Side-chain substitutions in a minibinder modelled against a class IV aminotransferase

The starting design was a 65-residue minibinder that laid two helices and a C-terminal loop against its target, a class IV aminotransferase from Sulfuricurvum. All structures and effects on binding were computed rather than measured, each outcome reflecting how a prediction rated the interface.

Target sequence: MLLETIRCEHKEAKHLPYHQKRLELACQALGITKRYDLKALITPPDEKLYRCRFLYDQQGYSIEFHPYFPKKISSLKLITCDSLEYPLKYADREVLNALFELRAECDDVLIIKNGCLSDTTIANIALQIDGVWLTPDKPLLRGTTRARLIDEGFLTPAPLRPSDIAKATKIALMNAMVGFIEVENGIIP

Starting design: MLTEEERDLQEIFEFHEREIMGTYEKYRASASGAEKDRLARQIAQNVRNLAMSVSTHLLGRYDIK

The predicted pose of the binder on its target:
């Protein structure tokens, strides 16, 4: 069972071409022969802001709408987990949930894998260094907002290490629900 | 007086109540046994969606990327 998480607002599902491409790549990777057209299948219930969960596998799909009220993420706890693999957006998030519980006083974790920065449990990250927004070139999951901002020339993929945090003038998170947001308090080791 | 968090939760409850009751009204109106079974499963899913909305909102664990 795989998942796409899609922002729905003003009766529009946002950035569907990027969600559709990730769905098609995941189907190819898993040998799923069913074809799902997100634009045809997703009808937002009203004008309000929703987190839309599109769940799919070889057997079929389901669609959920959840009213969404964003919470600020102001602080991230660094956690090393070299064995972590999350290359597809699985509906089962138990491994990410377990890491989230290690956040202590912070709002989420920032995962270090093989000496490099990767993702939070809910977002890709970026560092602004010398006026350039850089994002980890080996994320745990290739987020749809990350893909879009790379295509638009806003982000540059690069290997980022924990030591690069001190070089950054700004730190940001990105995902399908919040877009691209700066973190005000930063990263706490 | 409601805080912002309490108001957000109230909107979550109100949305899912409408979904549950809307599906229930269709269930009551259905004459077909197969359609009633489908709608009963949909009601159960609507209830699970409420539980998920509430827990993810309160815990801050979103499946977003």
């Amino acid at each position: 069972m795989l998942l796409e998480t899609i922002r729905c607002e003003h009766k529009e599902a946002k950035h569907l071409p990027y969600h559709q491409k990730r769905l098609e790549l995941a189907c190819q990777a898993l040998g799923i022969t069913k074809r799902y057209d997100l634009k045809a299948l997703i009808t937002p219930p009203d004008e309000k802001l929703y987190r839309c969960r599109f769940l799919y596998d070889q057997q079929g799909y389901s669609i959920e709408f959840h009213p969404y009220f964003p919470k600020k993420i102001s602080s991230l706890k660094l956690i090393t987990c070299d064995s972590l693999e999350y290359p597809l957006k699985y509906a089962d998030r138990e491994v990410l949930n377990a890491l989230f519980e290690l956040r202590a006083e912070c709002d989420d974790v920032l995962i270090i894998k093989n000496g490099c920065l990767s993702d939070t449990t809910i977002a890709n990250i970026a560092l602004q260094i010398d006026g350039v927004w850089l994002t980890p070139d080996k994320p745990l999951l290739r987020g749809t907002t990350r893909a879009r901002l790379i295509d638009e020339g806003f982000l540059t993929p690069a290997p980022l290490r924990p030591s690069d945090i001190a070089k950054a003038t700004k730190i940001a998170l990105m995902n399908a629900m919040v877009g691209f947001i700066e973190v005000e308090n930063g990263i706490i080791p | 007086m409601l805080t912002e968090e309490e108001r957000d939760l109230q909107e979550i409850f109100e949305f899912h109540e409408r979904e549950i009751m809307g599906t229930y009204e269709k269930y009551r109106a259905s004459a077909s046994g197969a359609e009633k079974d489908r709608l009963a499963r949909q009601i159960a899913q609507n209830v699970r969606n409420l539980a998920m909305s509430v827990s993810t909102h309160l815990l801050g664990r979103y499946d977003i990327k």

In the binder's first helix, D8, E11 and I12 gathered around target F69, while F15 lay against target P45, Y50, F65 and P67. The second helix crossed target R51, R53 and H66, and the loop ended beside target D119. Each variant was made from and compared with the baseline, the best design up to that point.

The first variant combined R18N and H57Y. In the first helix, R18 sat near the like charge of target K48; in the second, H57 touched target F69 and K71, with a backbone hydrogen bond to the latter. The pair outperformed the start in silico and became the baseline. N18 had no lasting contact, and Y57 preserved those of histidine. Reduced repulsion or a larger ring may have helped, but the two effects were not separated.

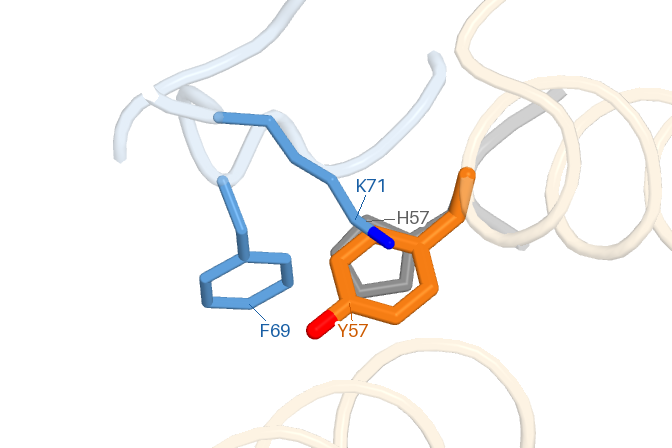
H57Y beside target F69 and K71, with the old side chain gray, the new one orange and target residues blue. The close-ups each come from a single predicted structure, whose polar contacts are dashed; the text follows the consensus of the predictions, so the two can differ.

D63E lengthened a loop aspartate that formed salt bridges with target R51 and R53. Predicted binding was essentially unchanged, and D63 stayed. Glutamate made both bridges too, suggesting room for an extra methylene.

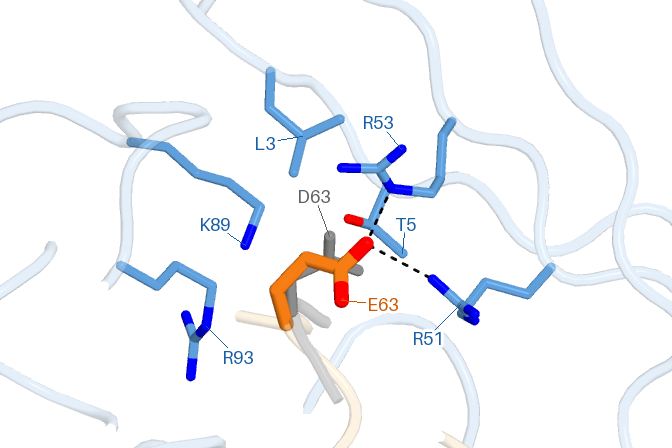
D63E among target L3, T5, R51, R53, K89 and R93.

N49S/R61E altered a second-helix asparagine resting on target E64 and H66, and a loop arginine that touched target N97 and F100 and paired with E101. The variant scored about level with the baseline and was set aside. S49 only grazed its neighbours, and E61 stayed on target F100 but faced the like charge of E101. A new salt bridge between binder E11 and target K48 may have compensated.

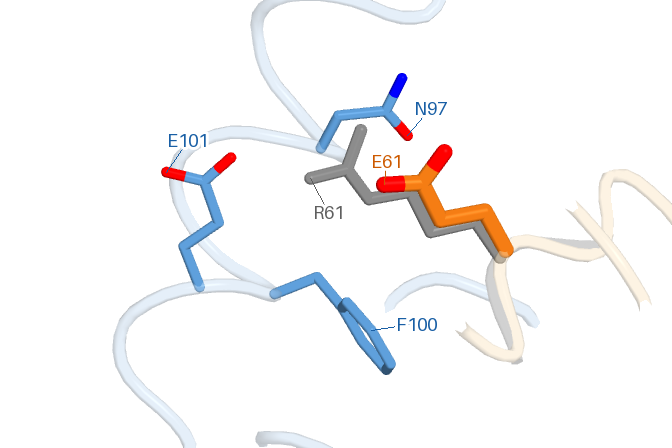
R61E near target N97, F100 and E101.

Y57Q removed the ring lying against target F69 and K71. It underperformed in silico. Glutamine kept the backbone hydrogen bond but lost the packing, a plausible cause, although binder T56 also lost its hydrogen bond to target R51.

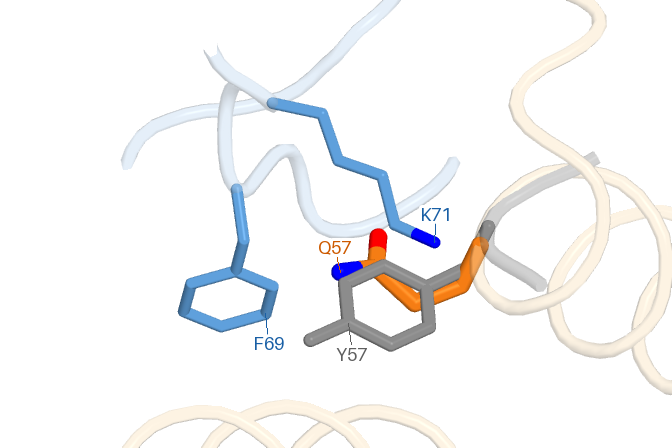
Y57Q beside target F69 and K71.

T56D replaced that second-helix threonine, hydrogen-bonded to target R51. Predicted binding was stronger, and the substitution was carried forward. Aspartate formed a salt bridge with the arginine, whose positive charge probably favored a carboxylate over a neutral hydroxyl. Binder E11 also gained a bridge to target K48.

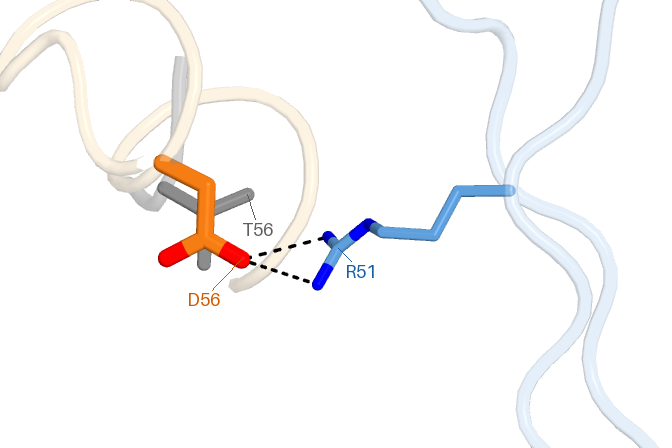
T56D beside target R51.

Y57L exchanged the tyrosine on target F69 and K71 for an aliphatic residue. The result was inferior by the score. Leucine reached only F69, suggesting that hydrophobicity could not replace a ring spanning both residues.

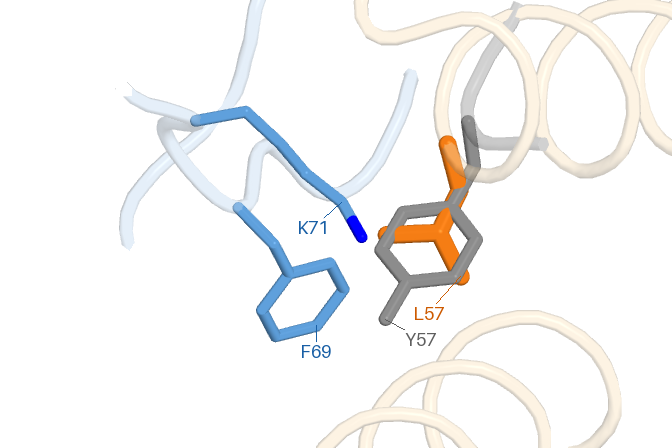
Y57L with target F69 and K71.

K65Q changed the terminal lysine, which formed a salt bridge with target D119 and lay against target I122, A123 and L141. The score hardly moved, and lysine was retained. Glutamine lost the bridge and merely brushed its surroundings, so the contacts did not explain this tolerance.

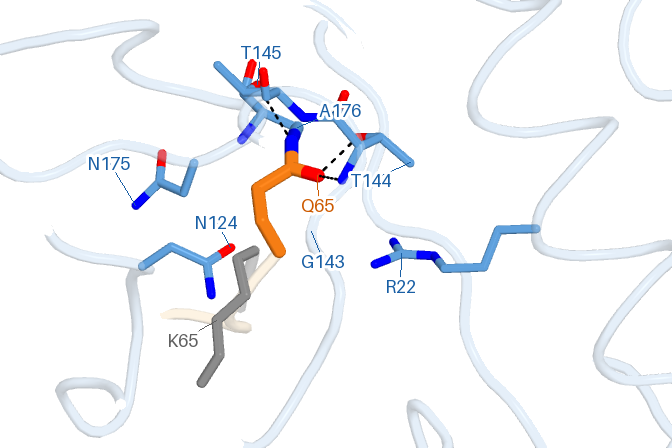
K65Q among target R22, N124, G143 and N175.

E11R reversed the charge of a first-helix residue that touched target F69 and paired with target K48. It performed much like the baseline in silico and was not adopted. Arginine stayed on F69 without the salt bridge, implying that the bridge contributed little.

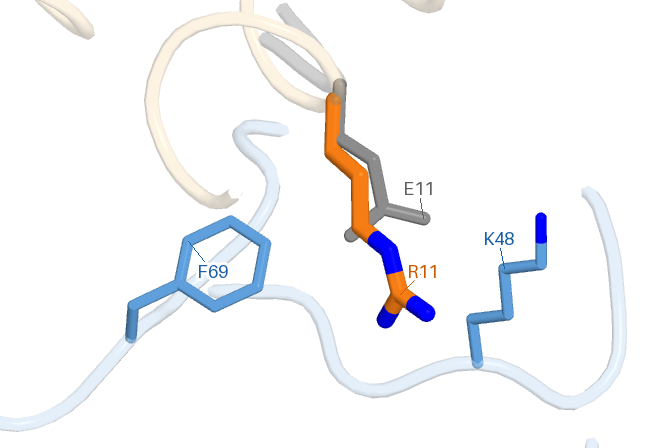
E11R near target K48 and F69.

Y57F took the hydroxyl off the ring contacting target F69 and K71. Predicted binding held steady, and tyrosine remained. Phenylalanine covered both residues without the backbone hydrogen bond. Alongside the glutamine and leucine results, this pointed to aromatic packing as the useful feature.

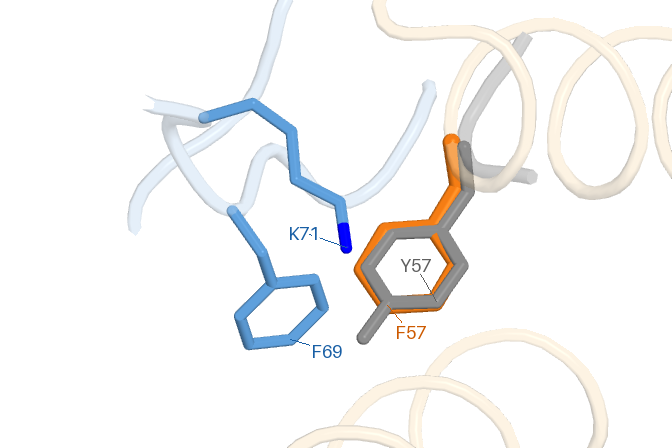
Y57F against target F69 and K71.

Y57F/K65H combined that substitution with replacement of the lysine bridged to target D119. Neither superior nor inferior by the score, it left the baseline in place. F57 packed as before, while H65 hydrogen-bonded to target D119 and kept much of lysine's packing. The terminal salt bridge again appeared dispensable.

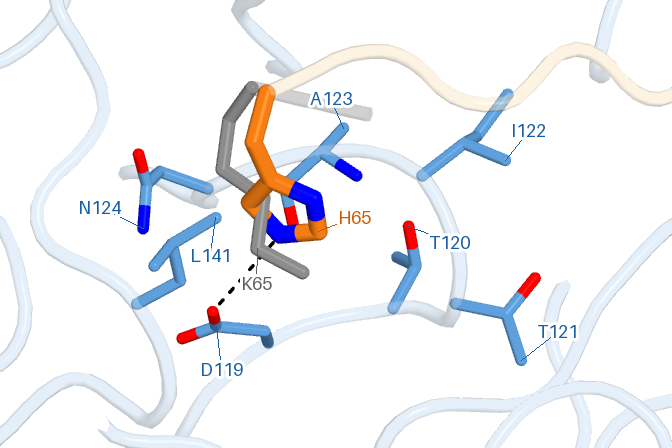
K65H among target D119, I122, A123 and L141.

R61E was next made alone, in a baseline where the arginine rested on target F100. Predicted binding was weaker. Glutamate kept that contact but approached target E101, so repulsion was a possible cause. Since N49S/R61E had been neutral, any penalty seemed to depend on the rest of the binder.

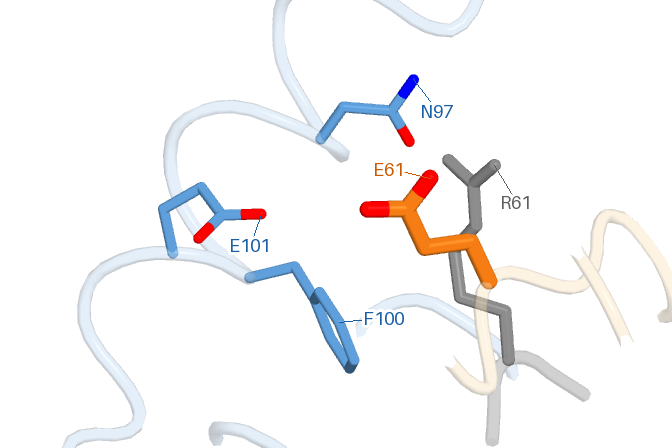
R61E with target N97, F100 and E101.

D8M put a hydrophobic side chain in place of the first-helix aspartate touching target F69. It underperformed by a wide margin in silico. Methionine still met F69, binder L58 gained a backbone hydrogen bond to target K71, and binder E11 lost its bridge to target K48. E11R had shed that bridge harmlessly, leaving the large drop unexplained.

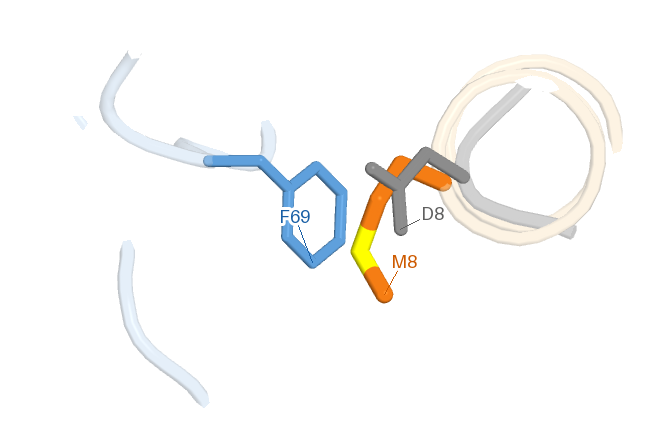
D8M beside target F69.

D8V placed a shorter, branched residue at the same contact with target F69. It was far inferior by the score. The contacts shifted just as with methionine, hinting that aspartate's charge or polarity mattered in a way they did not reveal.

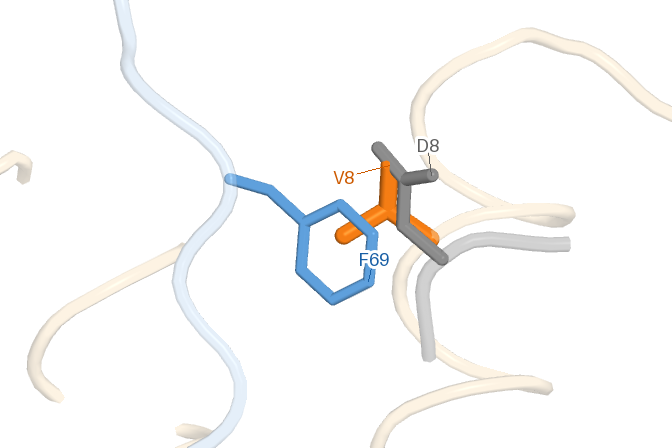
D8V beside target F69.

I64G removed a loop side chain that by then only skimmed target T5, K89, I122 and N175. This variant outperformed the baseline in silico and replaced it. Glycine formed a main-chain hydrogen bond with target A176, and binder D63 gained a hydrogen bond to target T5. A smaller, more flexible residue probably let the loop settle more comfortably.

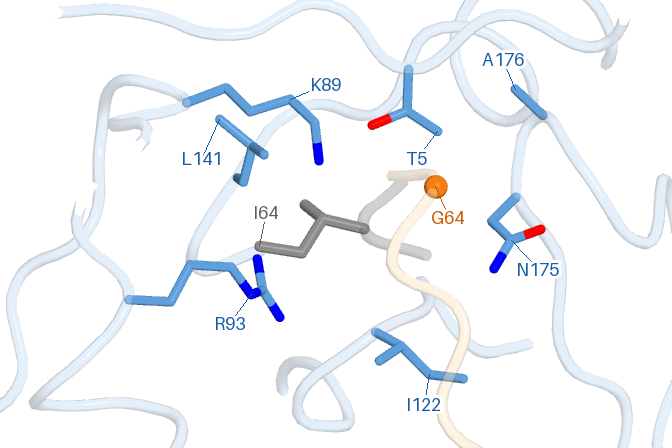
I64G among target T5, K89, I122, N175 and A176.

D8F/K65F substituted rings for the aspartate on target F69 and the lysine paired with target D119. Predicted binding weakened. F8 still touched target F69, while F65 stayed packed but lost the salt bridge and hydrogen bonds to target T120 and I122. Earlier results cast suspicion on position 8, although neither substitution was isolated.

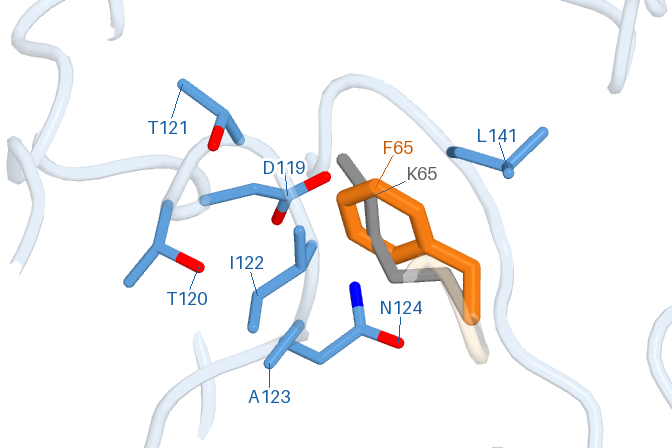
K65F among target D119, T120, I122 and L141.

D63S removed the charge from the loop aspartate, now bridged to target K89 and R93 and hydrogen-bonded to target T5. The score was comparable, and aspartate was kept. Serine hydrogen-bonded to both basic residues, which may have made up for the lost bridges.

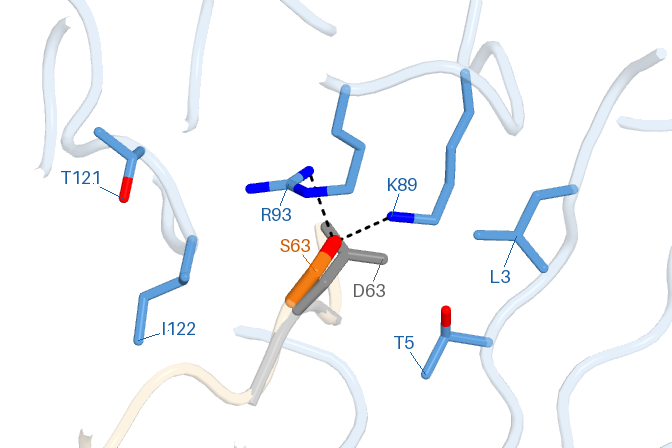
D63S near target T5, K89 and R93.

D37E/D63R lengthened a second-helix residue with no persistent target contact and reversed the charge facing target K89 and R93. The combination underperformed in silico. E37 remained out of contact, while R63 shifted to target K71, I73 and I122. Repulsion from the basic site was the likelier cause, though D63R was not examined alone.

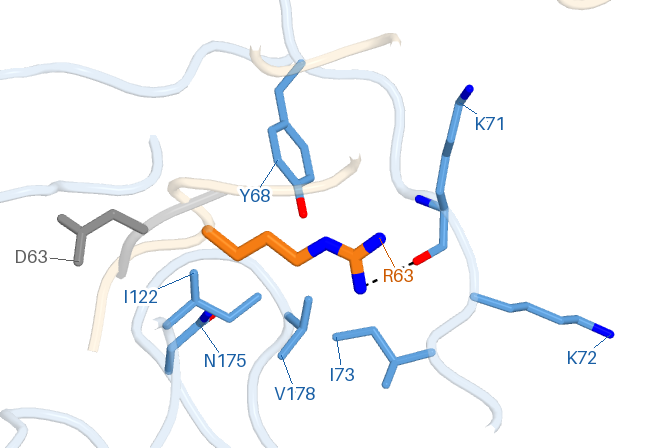
D63R near target K71, I73 and I122.

The best design overall was R18N/T56D/H57Y/I64G. Its predicted binding was far stronger than that of the start, and its interface was modelled with confidence.

Final design: MLTEEERDLQEIFEFHENEIMGTYEKYRASASGAEKDRLARQIAQNVRNLAMSVSDYLLGRYDGK

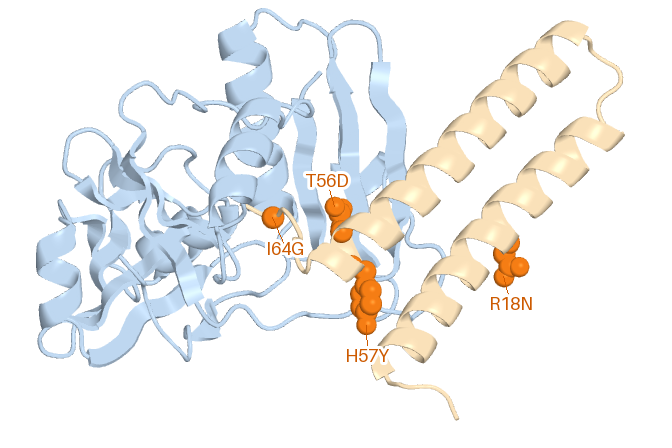
The final complex, with the target pale blue, the binder pale orange and side chains that differ from the start as orange spheres.

Taken together, the predictions favored a binder that covered the target surface around F69, with aspartate at position 8 and tyrosine or phenylalanine at 57 spanning target F69 and K71. Binder F15, M52 and Y62 supplied further packing but were never varied. The predictions also favored aspartate at 56 opposite target R51, glycine at 64 beside target A176, and an acidic or small hydrogen-bonding residue at 63. A neutral residue at 18 may have helped, while position 65 accepted lysine, glutamine or histidine. They argued against hydrophobic residues at 8 above all, against leucine or glutamine at 57 and, less firmly, against glutamate at 61 and arginine at 63.